The starting design was a 90-residue minibinder set against an F-box associated domain-containing protein from Arabidopsis lyrata subsp. lyrata. Every structure and outcome described here was computed, and nothing was measured.

Target sequence: MCSSRTYFNLTEFVSILSGIVNPNICVDVVGKVVNVRELVFVPSVEHSHGGYFELYFGLRDTECIHLEYSLTGDLAVEFYDLWKRRSRNTVICIIRFVKLELSQERRWRCTNVSGCTRIMLNPNLSITDEMLCWNPENDQVPIITRKENAME

Starting binder sequence: SSLLKKQAFSLLKEFLAEVKSLPDKSDEVVLGLMRRYMRKIRKAAKAHEGDVVQTVTATDKDGNEVTVRYEKIDGVVNVNMHIIINENPN

Co-folded model of the target and the binder:
């Protein structure tokens, strides 16, 4: 598999949310699909059919980081149909050629690149099997304490 | 046991350096990174032959401190991690 054309260069959610990843470069991501919202038609005079479809959903990784995805166009319709017809409740998703954007809340999120983004649900790969077996509630929860020196 | 302790200490120093380099140090980002390093320590502890219980602490020059407690008892590994972030470094 070292020279396979299906090799993925996955980018960690920690890196994306921290802002260290160059947003002008597309990335690949993998996560558990969570919080799928409704498919919405967004009117726009700039589009040949009077608008475009939009779908929001989340991805959660094994480090319990959530990454929001804004999926648009025909791909949003196809994803929503596949999601509705899914054969299992847990869906692992690999998304290739993802564009990063900064939301109004100043949080990095993902969107598709027209003609480039490819989505795979529960692909028959070892990473899918690994994530399907993962249970975050079996891990001990780390603790953060933030301290400031007090004035005396 | 000495080798595992040195591995854990090295990982904690690496973790602190990585946290320092982050543009965004929100709790979500830091916790995600902590979980990554906890898994690295878990793998090292799983490879250790025999039982072990150890607490390891590392600091950086900004006064940040991270502590990990790992234990392997009858083949079962538990790892707990706590960072103290100094909001007013000198």
């Amino acid at each position: 598999m070292c020279s396979s054309r299906t090799y993925f260069n996955l980018t960690e959610f920690v890196s994306i949310l921290s802002g260290i990843v160059n947003p002008n470069i597309c990335v690949d991501v993998v996560g558990k699909v969570v919080n799928v919202r409704e498919l919405v038609f967004v009117p726009s005079v700039e589009h040949s059919h009077g608008g475009y479809f939009e779908l929001y959903f989340g991805l959660r990784d094994t480090e319990c980081i959530h990454l929001e995805y804004s999926l648009t166009g025909d791909l949003a319709v196809e994803f929503y149909d596949l999601w509705k017809r899914r054969s299992r409740n847990t869906v692992i998703c690999i998304i290739r050629f993802v564009k990063l954007e900064l939301s109004q809340e100043r949080r990095w999120r993902c969107t598709n690149v027209s003609g480039c983004t490819r989505i795979m649900l529960n692909p028959n790969l070892s990473i899918t099997d690994e994530m399907l077996c993962w249970n975050p509630e079996n891990d001990q929860v780390p603790i953060i304490t933030r301290k400031e020196n007090a004035m005396e | 046991s000495s080798l595992l302790k040195k591995q854990a200490f090295s990982l904690l120093k690496e973790f602190l350096a990585e946290v320092k380099s982050l543009p965004d140090k929100s709790d979500e980002v830091v916790l995600g990174l902590m979980r990554r390093y906890m898994r690295k320590i878990r793998k090292a502890a799983k490879a250790h032959e025999g039982d072990v219980v150890q607490t390891v602490t590392a600091t950086d020059k900004d006064g940040n401190e991270v502590t990990v407690r790992y234990e392997k008892i009858d083949g079962v590994v538990n790892v707990n991690m706590h960072i103290i972030i100094n909001e007013n470094p000198n």

The binder met the target with a loop, a helix and a strand. The loop around L22 to D24 lay against the target's S18 and I20. The second helix laid nonpolar side chains on the target's L17, P142 and I144, and formed salt bridges with its E12, E63, R107 and R146. The third strand paired, backbone to backbone, with the target strand running from I143 to K147. Each mutant was made from the best design so far, called the parent, and every swap was in the binder.

With L31F+M38V in place, predicted binding was weaker than for the parent. Both positions sat in the second helix, where L31 had rested on the target's P142 and I144, and M38 on its Q140 and P142. The mutant could not be placed reliably on the target. A rigid ring may have crowded the proline, or the shorter valine may have fallen short of it, but the swaps were not tested separately.

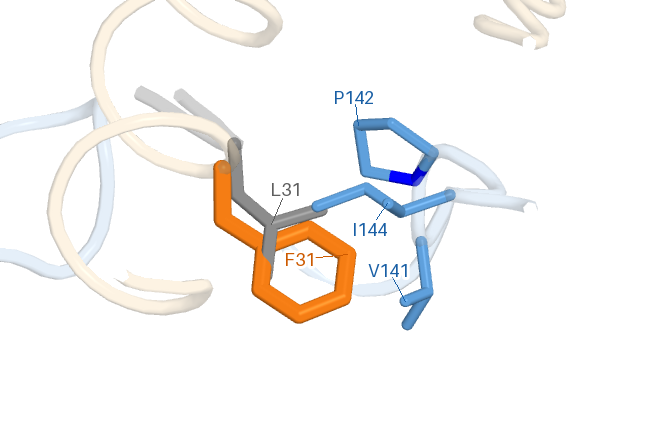
L31F beside the target's V141, P142 and I144, with the old side chain in gray, the new one in orange and target residues in blue. Dashes in these pictures mark polar contacts in a single prediction; a bond that most other predictions lack is treated as absent in the text.

The G32Y mutant, also built from the starting design, was predicted to be the weaker binder. This helix glycine had only grazed the target's V14, E63 and I65, and no dependable complex emerged with tyrosine there. A glycine can look like a gap waiting to be filled, but this one probably lacked room for a large ring.

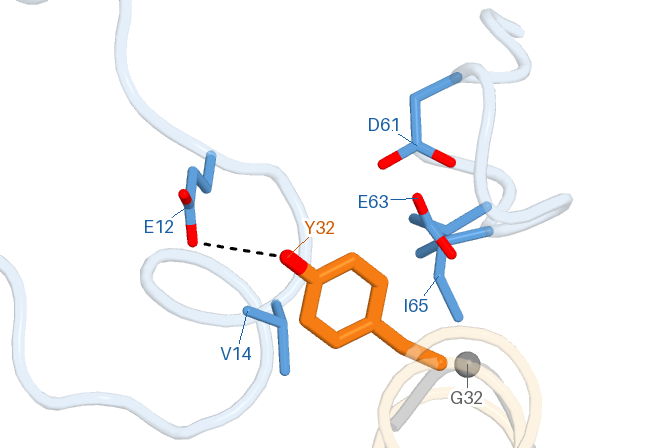
G32Y among the target's E12, V14, D61, E63 and I65.

Versus the parent, the L22F mutant was expected to bind far more strongly. The loop leucine had touched only the target's S18, whereas phenylalanine reached V14 as well. The binder's L33 also settled onto that valine, and its R39 onto the target's T62 and W134, while its P23 and N88 each gave up some packing. The larger ring plausibly covered a nonpolar patch on the target helix that leucine had left open. This mutant became the parent.

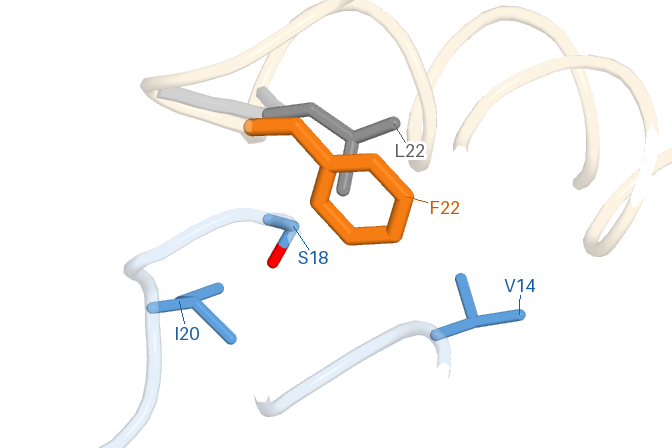
L22F near the target's V14, S18 and I20.

Computed affinity after F22N turned out far lower. The ring that had lain on the target's V14 and S18 gave way to a small polar amide, and the binder's position became uncertain. Asparagine presumably offered neither the reach nor the nonpolar surface this patch suited, and F22 stayed.

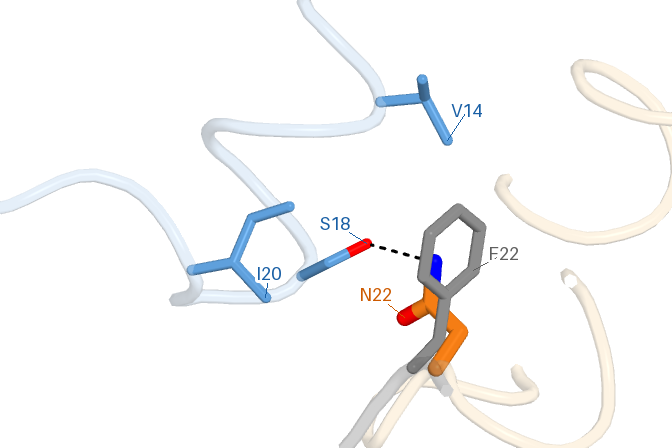
F22N with the target's V14, S18 and I20.

With E28R+I84V, modelled binding was much weaker than the parent's. In the helix, E28 had formed a salt bridge with the target's R107, and the swap put a positive charge beside that positive side chain. In the strand, valine leaned on the target's K147 just as isoleucine had. Turning attraction into repulsion was the likelier cause, although neither swap was tried alone.

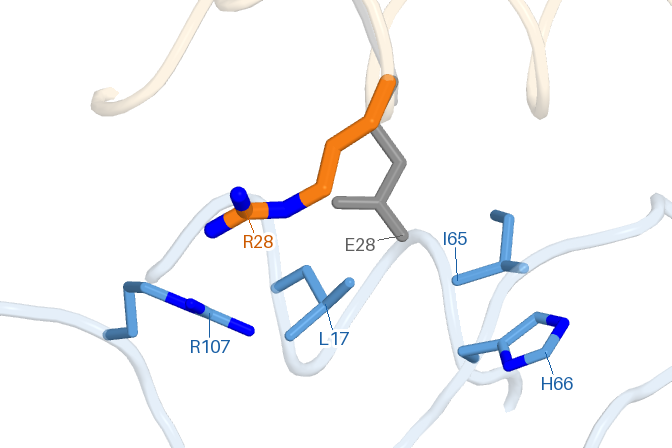
E28R alongside the target's L17, I65, H66 and R107.

The R36K mutant came out as a far weaker binder in the prediction. From the helix, R36 had made salt bridges with the target's E12 and E63, and the lysine version yielded no trustworthy arrangement. Keeping the charge was not enough. Arginine's broad, flat tip can hydrogen-bond in several directions, so it may have spanned the glutamates in a way lysine could not.

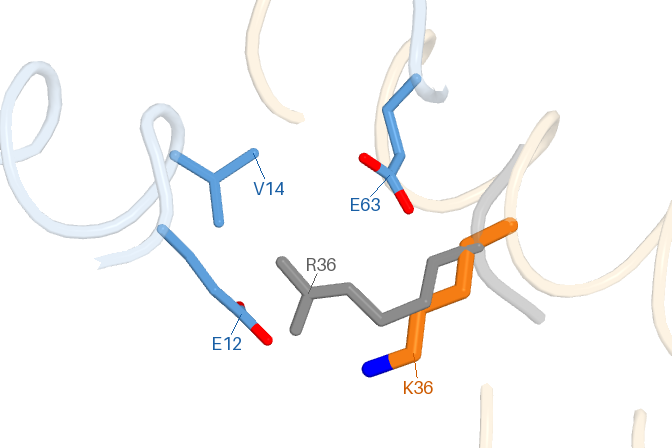
R36K facing the target's E12, V14 and E63.

Compared with the parent, I83L+E87L was predicted to bind about equally well. Leucine at 83 kept the backbone hydrogen bonds to the target's I143 and T145 but lost the packing on I144, which the binder's M34 and I85 now touched. Just past the strand, leucine at 87 gave up the salt bridge to the target's R146 while keeping its packing and its backbone bond to K147. Either the backbone pairing mattered more than these side chains, or gains offset losses. The parent was retained.

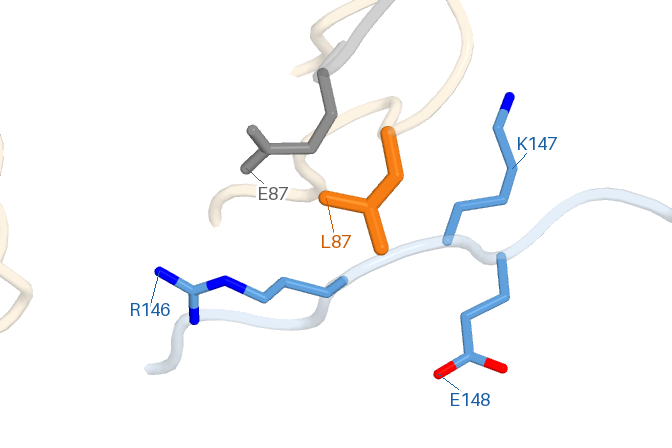
E87L next to the target's R146, K147 and E148.

Predicted affinity fell sharply after V79N. Old and new side chains alike only brushed the target's Q140, so direct contacts did not explain the drop. Elsewhere, the binder's N78 lost its hydrogen bond to that glutamine, and its R39 came away from the target's T62. Valine suits a strand much better than asparagine does, so the swap may have unsettled the binder's own structure.

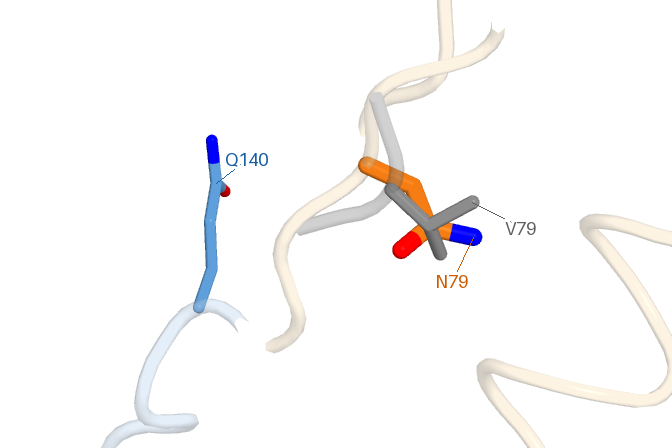
V79N and the target's Q140.

With D27H in place, computed binding was far weaker than for the parent. D27, early in the helix, had lain against the target's I144 and paired with its R146. No clear binding mode was found for the mutant. Histidine is bulkier and mostly neutral, which probably made it a poor partner for that arginine.

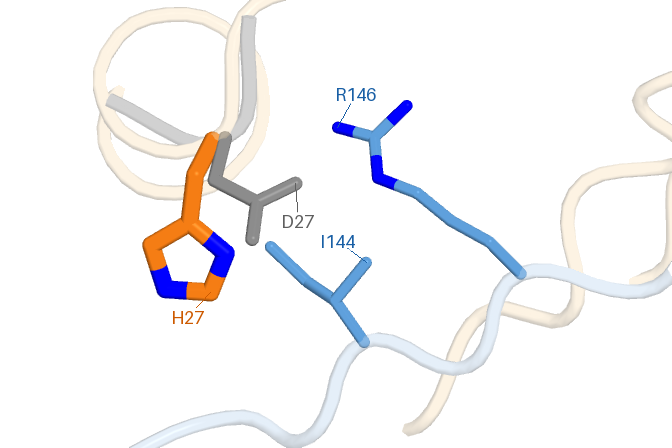
D27H by the target's I144 and R146.

The D27L+E87R mutant was modelled as much the weaker binder. Leucine at 27 still touched the target's I144, but neither position kept its salt bridge to the target's R146. Arginine at 87 paired with the target's E148 instead and lost the backbone bond to K147, while the binder's K25 lost its backbone hydrogen bond to the target's R146. Since removing the charge at 87 had been tolerated earlier, suspicion fell on losing D27, though the new arginine may also have hurt.

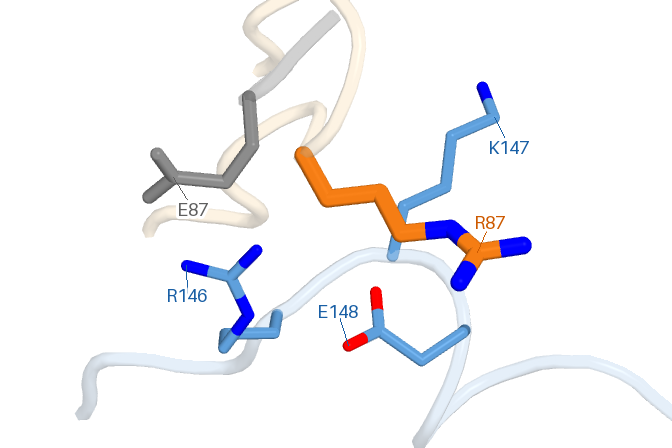
E87R beside the target's R146, K147 and E148.

Versus the parent, which still carried only L22F, I83T+I84T was predicted to be the stronger binder. T83 kept the backbone bonds to the target's I143 and T145 but no longer packed against I144, and T84 still rested on the target's K147. The binder's F22, I85 and N86 gained contacts with the target's I20, I144 and K147 respectively, while some packing on its W134 and R146 was lost. Threonine is branched like isoleucine and favors strands, so it may have preserved the pairing while letting its neighbors settle. Neither swap could be credited alone, and both went into the new parent.

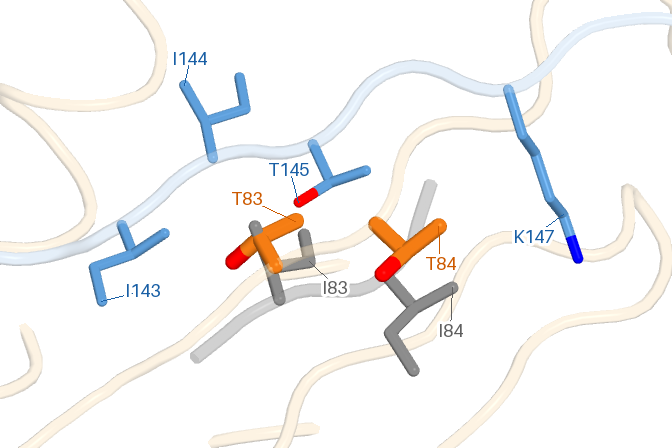
I83T+I84T along the target's I143, I144, T145 and K147.

Modelled affinity following V79I+E87L was lower. In this parent, the backbone of V79 had hydrogen-bonded to the target's Q140, which isoleucine hardly reached. Leucine at 87 again dropped the salt bridge to the target's R146, and the binder's R39 lost its pairing with the target's D139. The earlier tolerance of E87L pointed toward position 79, but that comparison involved a different parent and a different accompanying swap.

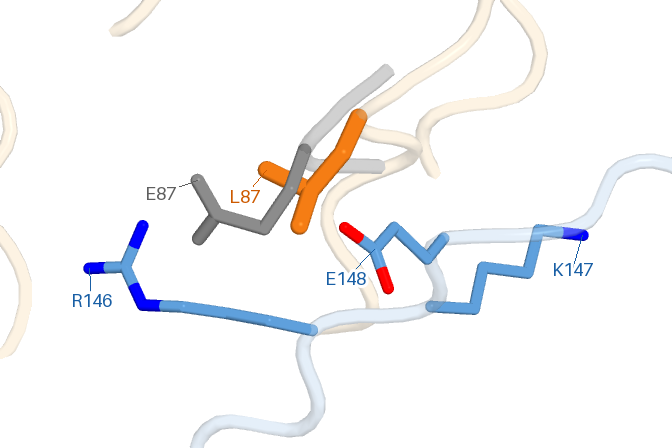
E87L shown with the target's R146, K147 and E148.

With R35F, binding was expected to be far weaker than the parent's. This helix arginine had stretched across the target's E63, C64 and P142, and the mutant could not be positioned with any certainty. A long, flexible side chain with a positive tip seemed suited to that partly acidic, partly nonpolar surface in a way a rigid, neutral ring was not.

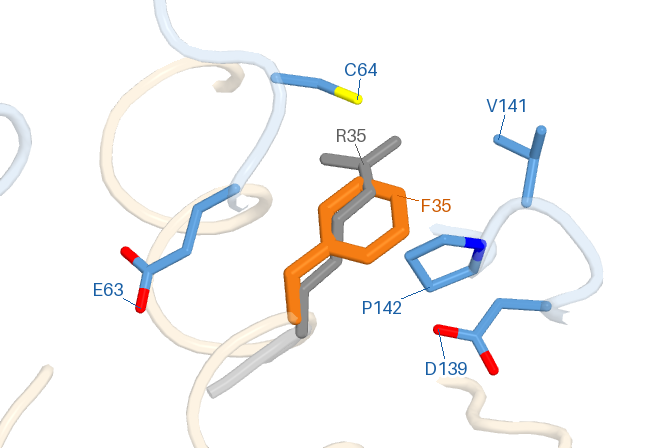
R35F amid the target's E63, C64, D139, V141 and P142.

The F22L mutant, which restored the original loop residue, was computed to be a far weaker binder. Phenylalanine had covered the target's V14, S18 and I20, and leucine fell back to S18 alone. The reversal supported the idea that the ring's reach mattered, even with the threonines now in the strand.

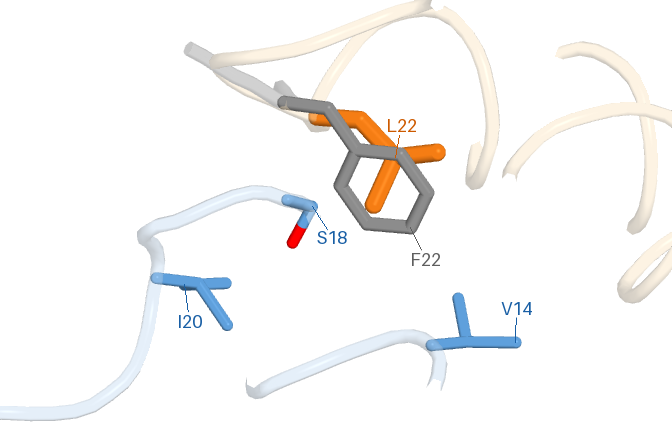
F22L against the target's V14, S18 and I20.

Relative to the parent, V29T+R35Q was predicted to bind much more weakly. In the helix, V29 had sat on the target's L17 and S18, and R35 on its E63, C64 and P142. No reliable complex was obtained to show new contacts. Threonine brought a hydroxyl to a largely nonpolar contact, and glutamine removed both charge and length, so either could have been responsible.

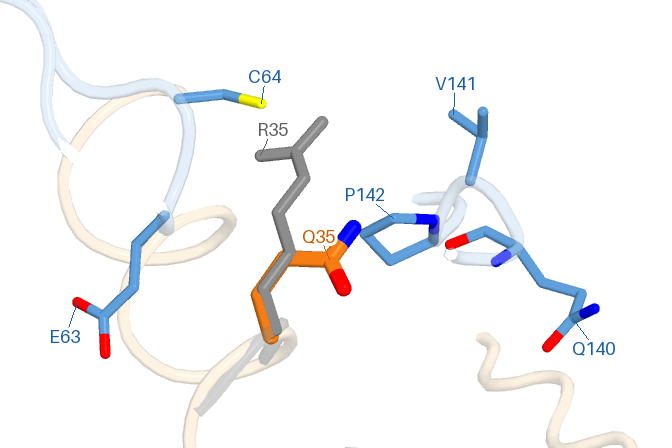
R35Q near the target's E63, C64 and P142, with the mutant laid onto the parent's pose.

Computed affinity after R36K+T83I was far lower. The parent's R36 had bridged the target's E12 and E63, and its T83 had paired with the target strand, but where the mutant sat was unresolved. Isoleucine had supported that same pairing in earlier designs, while R36K alone had already been very costly, making lysine the likelier culprit.

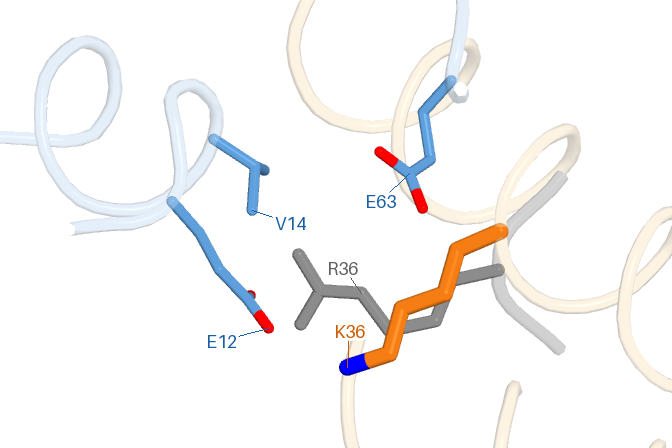
R36K shown with the target's E12, V14 and E63.

With D24V+R42K in place, predicted binding was stronger than for the parent. In the loop, valine kept aspartate's packing and backbone bond with the target's S18. In the helix, lysine traded arginine's hydrogen bond to the target's Q140 for a bond to the backbone of N138 and a salt bridge with D139. The binder's E28 also slipped off the target's L17. The new charge pair was a plausible source of the gain, but the swaps were not separated, and both were kept.

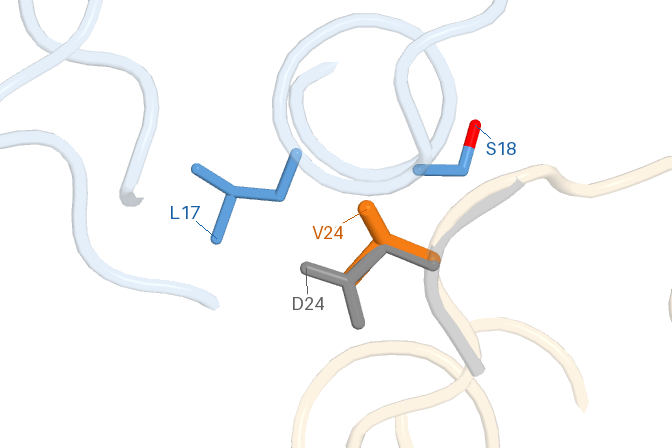
D24V beside the target's L17 and S18.

That made L22F+D24V+R42K+I83T+I84T the best design overall, with a confidently modelled interface and far stronger predicted binding than the start.

Final binder sequence: SSLLKKQAFSLLKEFLAEVKSFPVKSDEVVLGLMRRYMRKIKKAAKAHEGDVVQTVTATDKDGNEVTVRYEKIDGVVNVNMHTTINENPN

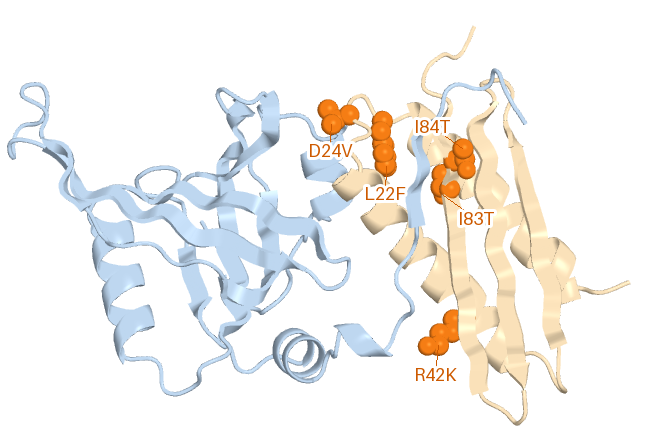
The whole final complex, with the target in pale blue, the binder in pale orange and side chains that differ from the start as orange spheres.

For this target, the predictions favored a large nonpolar ring at binder position 22, covering the target's V14, S18 and I20. They favored a helix with matched charges: acidic D27 and E28 facing the target's R146 and R107, and arginines at 35 and 36 by its E63, with the latter also reaching E12. Lysine at 42 toward the target's D139 came out ahead in company with valine at 24. Around those charges, the best design kept nonpolar V29, L31 and M38, and tiny G32. Along the strand, the predictions favored valine at 79 and intact backbone pairing with the target's I143 to K147, with threonines working well together at 83 and 84.

The changes to avoid, by the same predictions, were a smaller or polar residue at 22, rings at 32 or 35, lysine at 36, asparagine at 79 and loss of the acid at 27. Reversing the charge at 28 and reshaping the side chains at 31 and 38 also looked unfavorable, though those were seen only in paired swaps.